# A minibinder against a DUF4440 domain

Our target is a DUF4440 domain-containing protein from Streptosporangiales. Its binding site spans helices, strands and loops, and includes the segment at the C-terminal end of the sequence shown.

Target sequence: MVRHHRVIERWLSGAADPGEFAVFADAHDPGFELCAPDGRVLGAQDVLAEVRAAHGRAPGLTIDVRDVRVVAEAAGLQVVTYEEWHDGTSGRRATAVLSRGRWLHLQETRLPGGP

We start from a helical minibinder of 87 residues: SGEERYLIRKLKKAMKKAGLSKKTQKALLKDLKKIVKDFKKDPKITWNDTKASVKKAVKKNAGGNKKALKAALWYVKVRFLDVIYPQ

This is the structural model for those sequences.
Amino acid sequence: MVRHHRVIERWLSGAADPGEFAVFADAHDPGFELCAPDGRVLGAQDVLAEVRAAHGRAPGLTIDVRDVRVVAEAAGLQVVTYEEWHDGTSGRRATAVLSRGRWLHLQETRLPGGP
Amino acid sequence: SGEERYLIRKLKKAMKKAGLSKKTQKALLKDLKKIVKDFKKDPKITWNDTKASVKKAVKKNAGGNKKALKAALWYVKVRFLDVIYPQ
């Protein structure tokens, strides 16, 4: 959980070399789907393509993961909930399904915030 | 989308609280939408580039209004992160 978000933080901020993308990519099940706050549903290929293109686009970005809870687990599956905050100014509430440590499904909503 | 409308509603509320006229709010929002459109089309545009563009847009439309700058930066940052980090 926390290690995965540090990988993406390094990638987006530009601290990661191009070869480090494989660490992010390999964390996902081939059937991975993201349900984004705006209602889009993205498969693994789409998410990886968008994140790959974003290398170094957010210098200085910090990602803070909060309130991590395993709310269910059985048969190699974990359902995990957490908050993810970006530079302390905006955040998302997440429910994730991990299959044997790989991301299988992620549902996000936007946390209240703003000016 | 409903998410985009929510974000724009919060931005407009903050611009009103910052004392911007309706004319100024419309002009600033137009410039901010252009900034969003630009970084959606061009992956070479970084947050540093975008932050500079927002500061310029606020200076042009609202001068040294710090509340307007804070609101504009918030809105554009949320939109920027949604583009580069769907997760």
């Amino acid at each position: 959980m926390v290690r995965h978000h540090r990988v993406i933080e390094r990638w987006l901020s530009g601290a990661a070399d191009p070869g480090e993308f494989a660490v992010f990519a390999d964390a996902h099940d081939p059937g991975f789907e993201l349900c984004a706050p705006d209602g889009r549903v993205l498969g693994a290929q789409d998410v990886l393509a968008e994140v790959r293109a974003a290398h170094g686009r957010a210098p200085g970005l910090t990602i803070d993961v909060r309130d991590v809870r395993v709310v269910a687990e059985a048969a190699g599956l974990q359902v995990v909930t957490y908050e993810e905050w970006h530079d302390g100014t905006s955040g998302r509430r997440a429910t994730a399904v991990l299959s044997r440590g790989r991301w299988l499904h992620l549902q996000e909503t936007r946390l209240p915030g703003g000016p | 989308s409903g998410e985009e409308r929510y974000l724009i509603r919060k931005l407009k509320k903050a611009m009103k609280k910052a004392g911007l006229s309706k004319k100024t709010q419309k002009a600033l929002l137009k410039d901010l939408k252009k900034i969003v459109k630009d970084f959606k089309k061009d992956p070479k545009i970084t947050w540093n580039d975008t932050k500079a563009s927002v500061k310029k847009a606020v200076k042009k439309n609202a001068g040294g209004n710090k509340k307007a700058l804070k609101a504009a930066l918030w809105y554009v940052k949320v939109r920027f992160l949604d583009v580069i980090y769907p997760q």

Every structure here is a computed model of binder and target together, and every binding outcome is a prediction from those models, with nothing measured. We build each mutant on the best design so far and compare the two. Replacements are always in the binder.

## The face around the target's Arg110 and Pro115

We begin with E3D and W74Y together, which raise predicted affinity over the starting design. In helix 1, the shorter Asp3 keeps the salt bridge to the target's Arg110. In helix 4, Tyr74 lies along the target's Gly113, Gly114 and Pro115 as the tryptophan did, but also reaches Ser90 and hydrogen bonds to the Gly113 backbone. Glycine leaves its backbone accessible, which may suit tyrosine. We cannot divide the credit, and we carry both replacements forward.

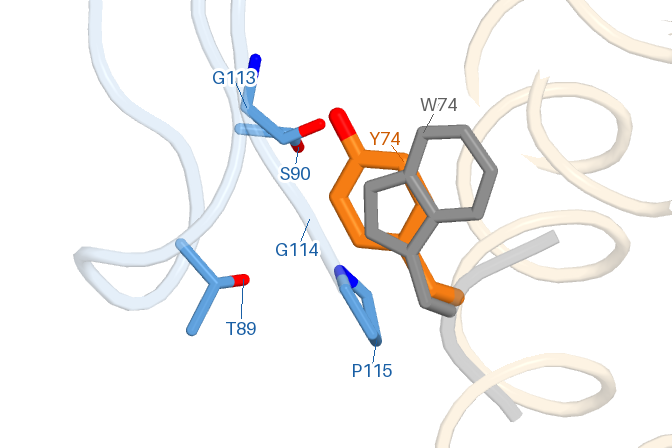
W74Y beside the target's Ser90 and Gly113 to Pro115, with the old side chain gray, the new one orange and target residues blue. Only one of the repeated predictions is pictured each time, with dashes for its possible hydrogen bonds; the text goes by what most predictions agree on, which may be fewer bonds.

Within this binder, D3E and K77H leave predicted affinity about the same. Glu3 still pairs with the target's Arg110. In helix 4, His77 trades lysine's salt bridge to the target's Asp87 for hydrogen bonds to Asp87 and Thr89. Either acid seems workable at position 3, though the replacements could offset each other. We keep neither.

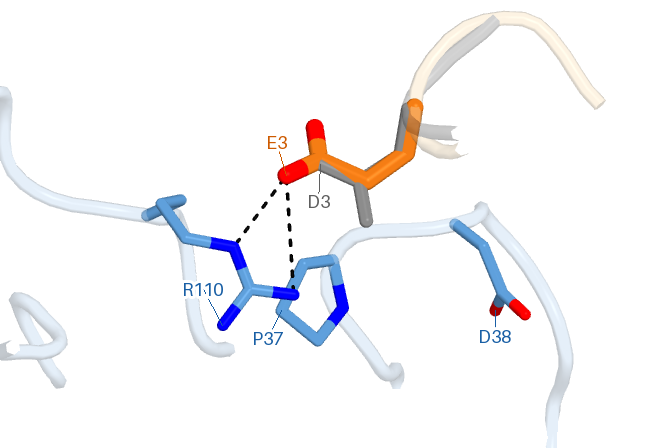
D3E with the target's Pro37, Asp38 and Arg110.

Introduced into helix 1, L7Y is a predicted setback. Tyrosine rests against the target's Arg110 as leucine did, but the binder's Val78 loses that arginine and its Tyr74 loses the target's Ser90. The larger ring may disturb its neighbors, so Leu7 stays.

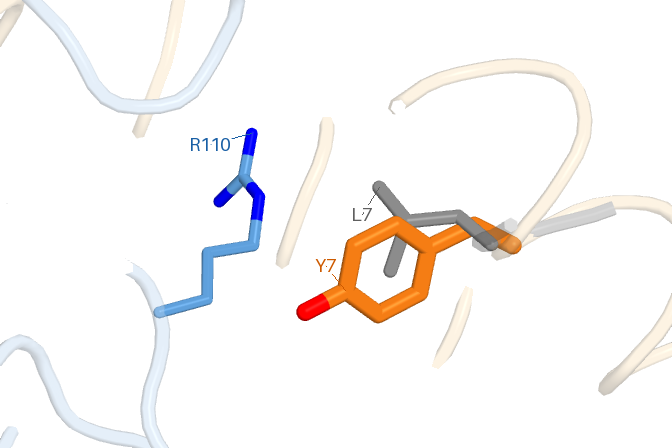
L7Y beside the target's Arg110.

With K70Y in helix 4, the target is engaged about as well as before in the model. Both side chains lie against the target's Pro115, and the ring finds no new partner. We stay with lysine.

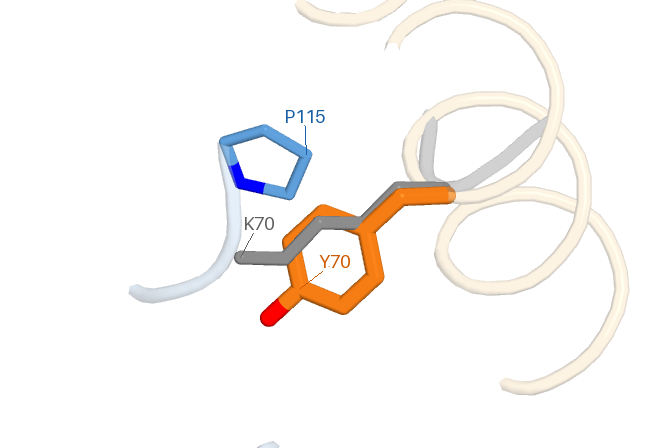
K70Y beside the target's Pro115.

## Helix 4 and its surroundings

N48S and L81V together make for a worse predicted binder. Asn48, in helix 3, only grazes the target's Pro59, and serine makes no lasting contact. Leu81, in helix 4, sits against the target's Leu61 and His86, while valine reaches only the histidine. Shorter reach is a plausible cause, but this pair does not isolate it.

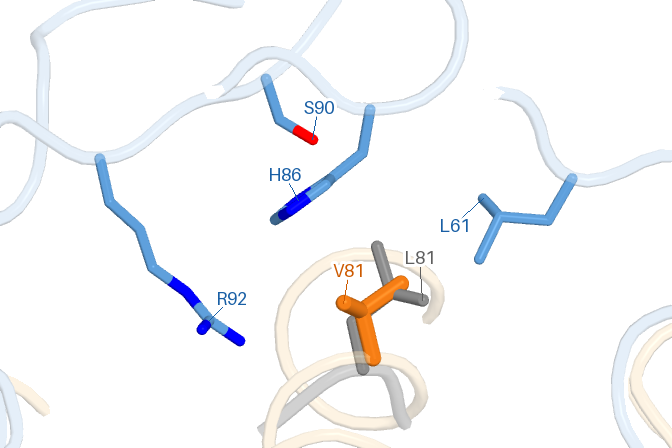
L81V with the target's Leu61, His86, Ser90 and Arg92.

With I84S, the modeled binder appears to hold the target less tightly. Ile84, at the end of helix 4, nestles against the target's Leu12, Ala54 and Arg57. Serine gives up that packing for a hydrogen bond to Arg57, apparently a poor exchange for buried hydrophobic surface.

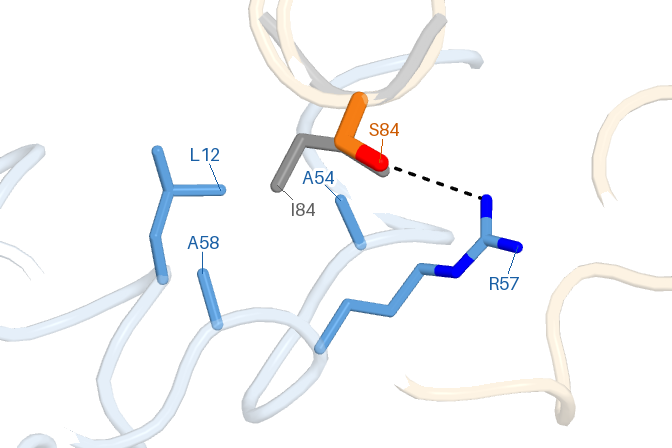
I84S with the target's Leu12, Ala54, Arg57 and Ala58.

Taking the best design so far as our baseline, Y74M with L81Q lowers predicted affinity sharply. Met74 touches the target's Thr89 and Pro115, but loses the glycines and the backbone hydrogen bond. Gln81 gains a hydrogen bond to the target's Asp87 and lets go of Leu61. Either loss could contribute.

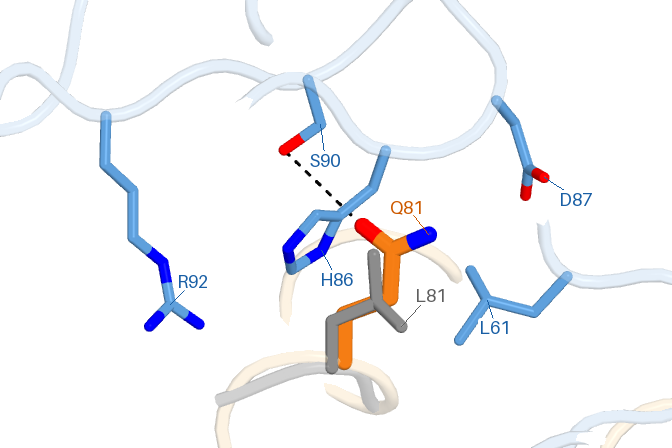
L81Q with the target's Leu61, His86, Asp87, Ser90 and Arg92.

On its own, the L81K change greatly decreases predicted affinity. The model cannot place this mutant reliably, so we have no new contacts to read. Presumably a charge is costly where leucine meets the target's Leu61 and His86.

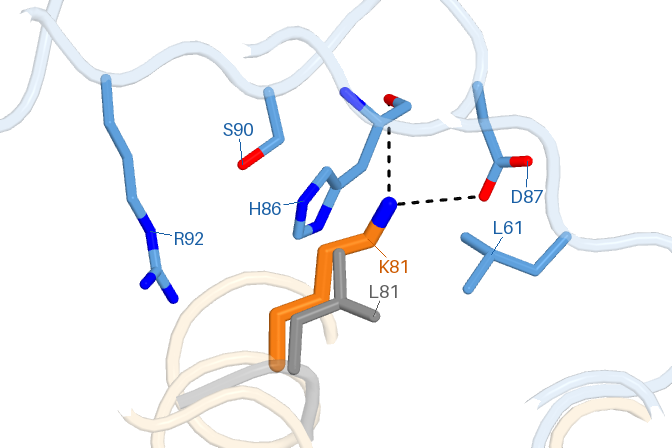
L81K with the target's Leu61, His86, Asp87, Ser90 and Arg92.

Introduced together in helix 4, Y74W and V78E are a setback for predicted binding. Where valine packed against the target's Arg110, Glu78 forms a salt bridge, and it also hydrogen bonds to Ser90. Trp74, however, keeps only the target's Gly114 and Pro115, losing the bond to Gly113. A new salt bridge evidently does not guarantee a gain.

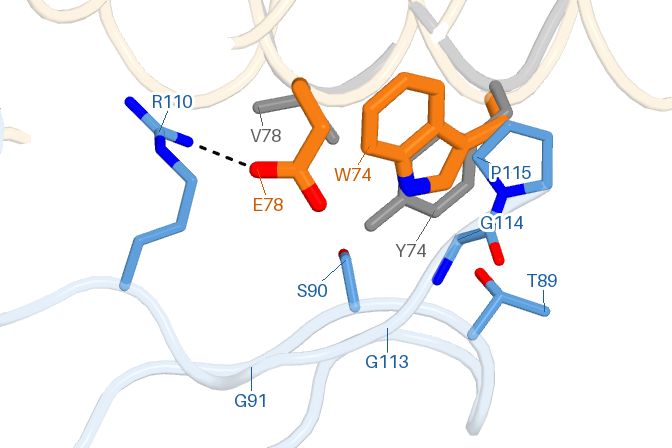
Y74W and V78E with the target's Thr89, Ser90, Arg110 and Gly113 to Pro115.

With K70L in place, modeled binding is about as good as in the best design so far. Leucine merely brushes the target's Pro115, where lysine packed. Since tyrosine is also neutral here, this contact probably matters little, and we again keep lysine.

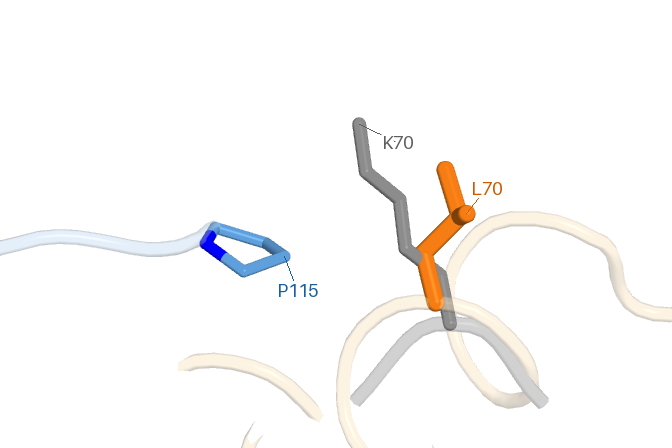
K70L beside the target's Pro115.

Against this target, A14S with F80Y makes for a worse computed binder. Position 14, in helix 1, hardly meets the target's Pro115 either way. Tyr80, in helix 4, keeps phenylalanine's packing on the target's Arg57 and adds a hydrogen bond to its backbone. But the binder's Ile84 and Pro86 slip from the target's Leu12 and Val51, respectively, which may outweigh that bond.

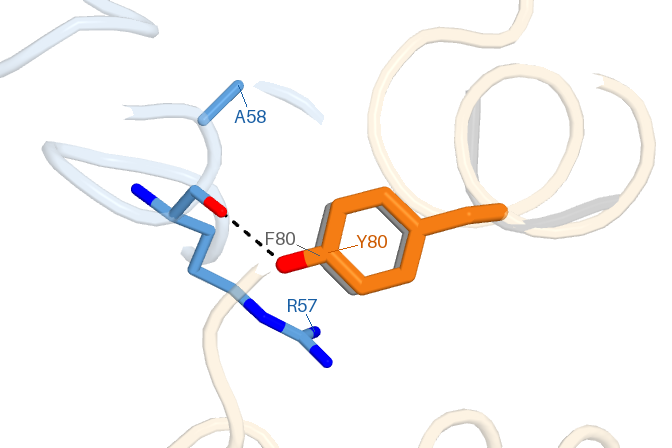
F80Y with the target's Arg57 and Ala58.

## The binder's tail and the contacts around the target's Arg57

With Y85F in the C-terminal tail, the binder is predicted to bind less tightly. Tyr85 sits among the target's Ile8, Leu12, Ile63, Glu84 and His86, hydrogen bonding to Glu84 and, through its backbone, to Arg92. Phenylalanine keeps much of the packing but loses both bonds. That suggests this pocket needs a polar partner for its glutamate.

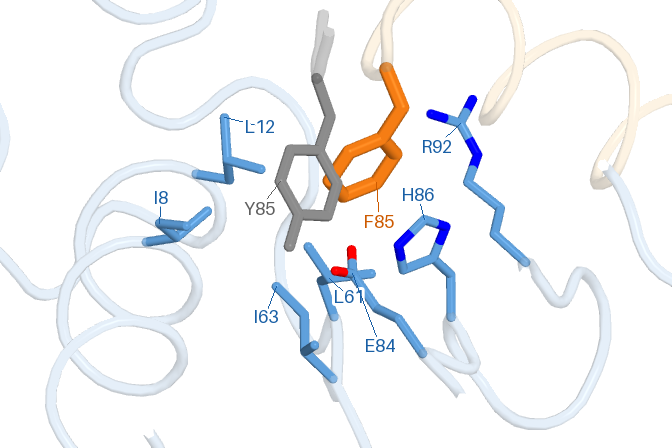
Y85F with the target's Ile8, Leu12, Ile63, Glu84, His86 and Arg92.

Relative to the best design so far, F39W in helix 2 lowers predicted affinity by a large margin. Phe39 hydrogen bonds through its backbone to the target's Arg57, whereas Trp39 scarcely reaches it. Because that bond belongs to the main chain, we can infer that the bulkier ring shifts the binder's local structure.

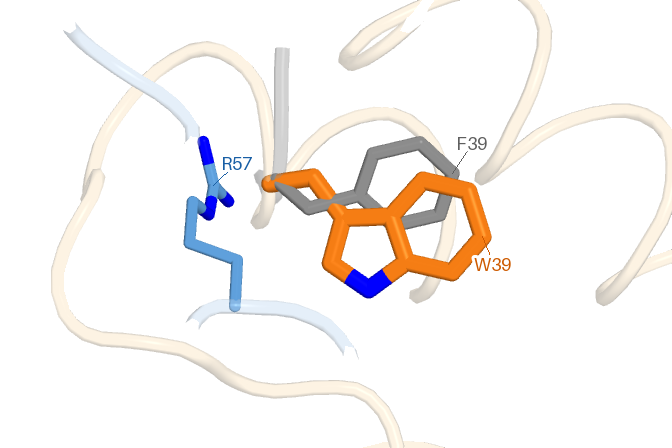
F39W near the target's Arg57.

At the tip of the tail, the Q87Y change increases predicted affinity. Glutamine hydrogen bonds to the target's His5 and touches Leu106. Tyrosine fills a pocket lined by the target's Ile8, Phe24, Phe32, Val47, Trp103 and Leu106, hydrogen bonds to His4 and His28, and adds a backbone bond to Arg92. A ring with a polar tip seems well matched to hydrophobic walls with histidines nearby. We carry Tyr87 forward.

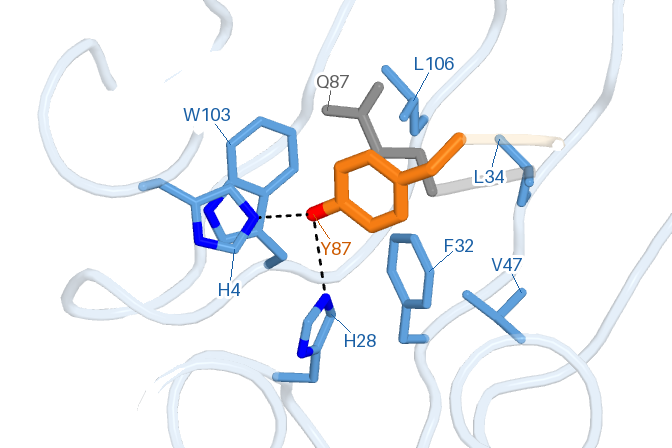
Q87Y with the target's His4, His28, Phe32, Leu34, Val47, Trp103 and Leu106.

Introduced into this new design, I45Y and P86Y are a major predicted setback. Position 45, in the loop before helix 3, keeps its backbone bond to the target's Arg57. In the tail, Tyr86 keeps the target's Leu34, leaves Leu42, and reaches Ala36, Pro37 and Asp38. These contacts do not explain the drop, though proline's rigidity may help shape the tail.

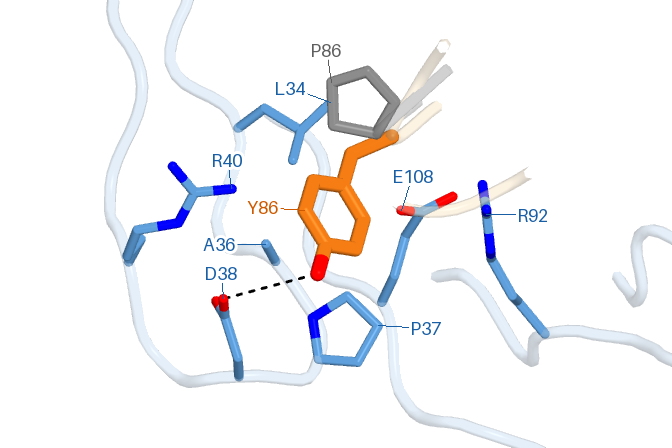
P86Y with the target's Leu34, Ala36, Pro37 and Asp38.

With Y87R in place, the target is engaged less well in the model. Arginine forms salt bridges with the target's Glu84 and Glu108 and hydrogen bonds to its His5 and Tyr82. Yet it abandons much of the pocket, including Phe24, Phe32 and Val47. Filling that space appears to be worth more than pairing charges, so Tyr87 stays.

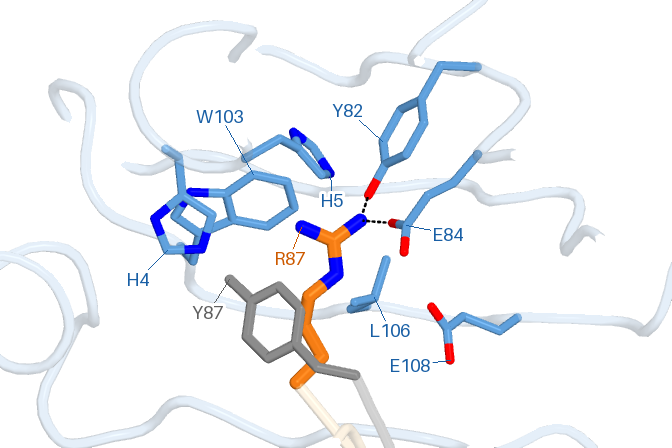
Y87R with the target's His5, Tyr82, Glu84, Trp103, Leu106 and Glu108.

Back in helix 4, L81W makes for a much worse predicted binder. Tryptophan retains the target's Leu61 and His86 and even adds Ala58, so contacts alone do not account for this. Given the other replacements here, the spot probably wants both leucine's size and its nonpolar character.

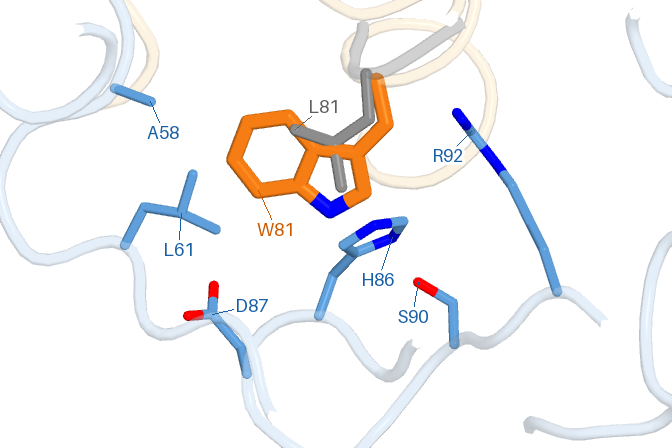
L81W with the target's Ala58, Leu61, His86 and Arg92.

With Y85N, the modeled binder appears to hold the target more tightly. Asparagine gives up tyrosine's packing on the target's Ile8 and Ile63, but keeps the bonds to Glu84 and Arg92 and adds one to His86. Meanwhile, the binder's Ile84 and Pro86 regain the target's Leu12 and Val51. Together with the phenylalanine mutant, this suggests that hydrogen bonding matters more here than a ring, and a smaller residue may let the tail settle around Tyr87. We keep Asn85.

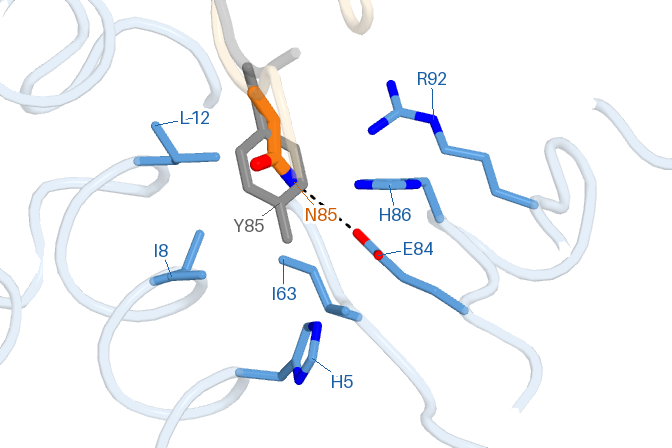
Y85N with the target's Ile8, Leu12, Ile63, Glu84, His86 and Arg92.

Against that baseline, D42A in the loop after helix 2 leaves predicted affinity about level. Aspartate and alanine both bind the target's Arg57 through the backbone, so the side chain seems dispensable. We retain Asp42.

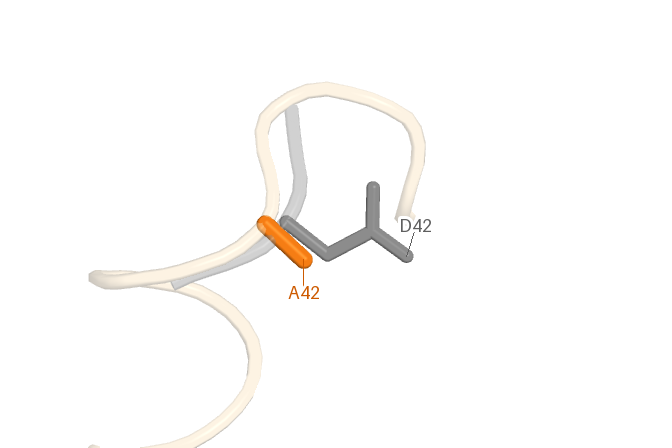
D42A, with no target residue close enough to be drawn.

## What this target wants

The best design overall carries E3D, W74Y, Y85N and Q87Y. It is predicted to bind far better than the start, and its interface is modeled with confidence.

Final sequence: SGDERYLIRKLKKAMKKAGLSKKTQKALLKDLKKIVKDFKKDPKITWNDTKASVKKAVKKNAGGNKKALKAALYYVKVRFLDVINPY

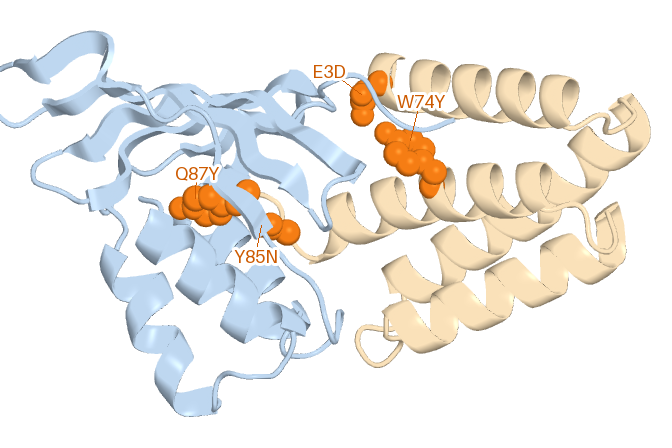
The whole final complex, with the target pale blue, the binder pale orange and side chains that differ from the start as orange spheres.

The predictions favor an interface anchored by the binder's tail and helix 4. They favor tyrosine at 87 for the pocket by the target's His4 and His28, and a small hydrogen-bonding residue at 85 facing the target's Glu84 and His86. Beside these belong the binder's hydrophobic Leu81 and Ile84. Tyr74 along the target's glycines and Pro86 are worth keeping, though neither is tested alone.

The favored design also surrounds the target's Arg57 with backbone bonds from binder positions 39, 42, 43, 45 and 47, and pairs the target's Arg110 with the binder's Asp3 and Asp82. The side chains at binder positions 42 and 70 look tolerant.

The predictions argue against extra bulk at binder positions 7, 39 and 81, a charge at 81, serine at 84, and a purely nonpolar ring at 85. They also warn against emptying the pocket around binder position 87 to gain salt bridges.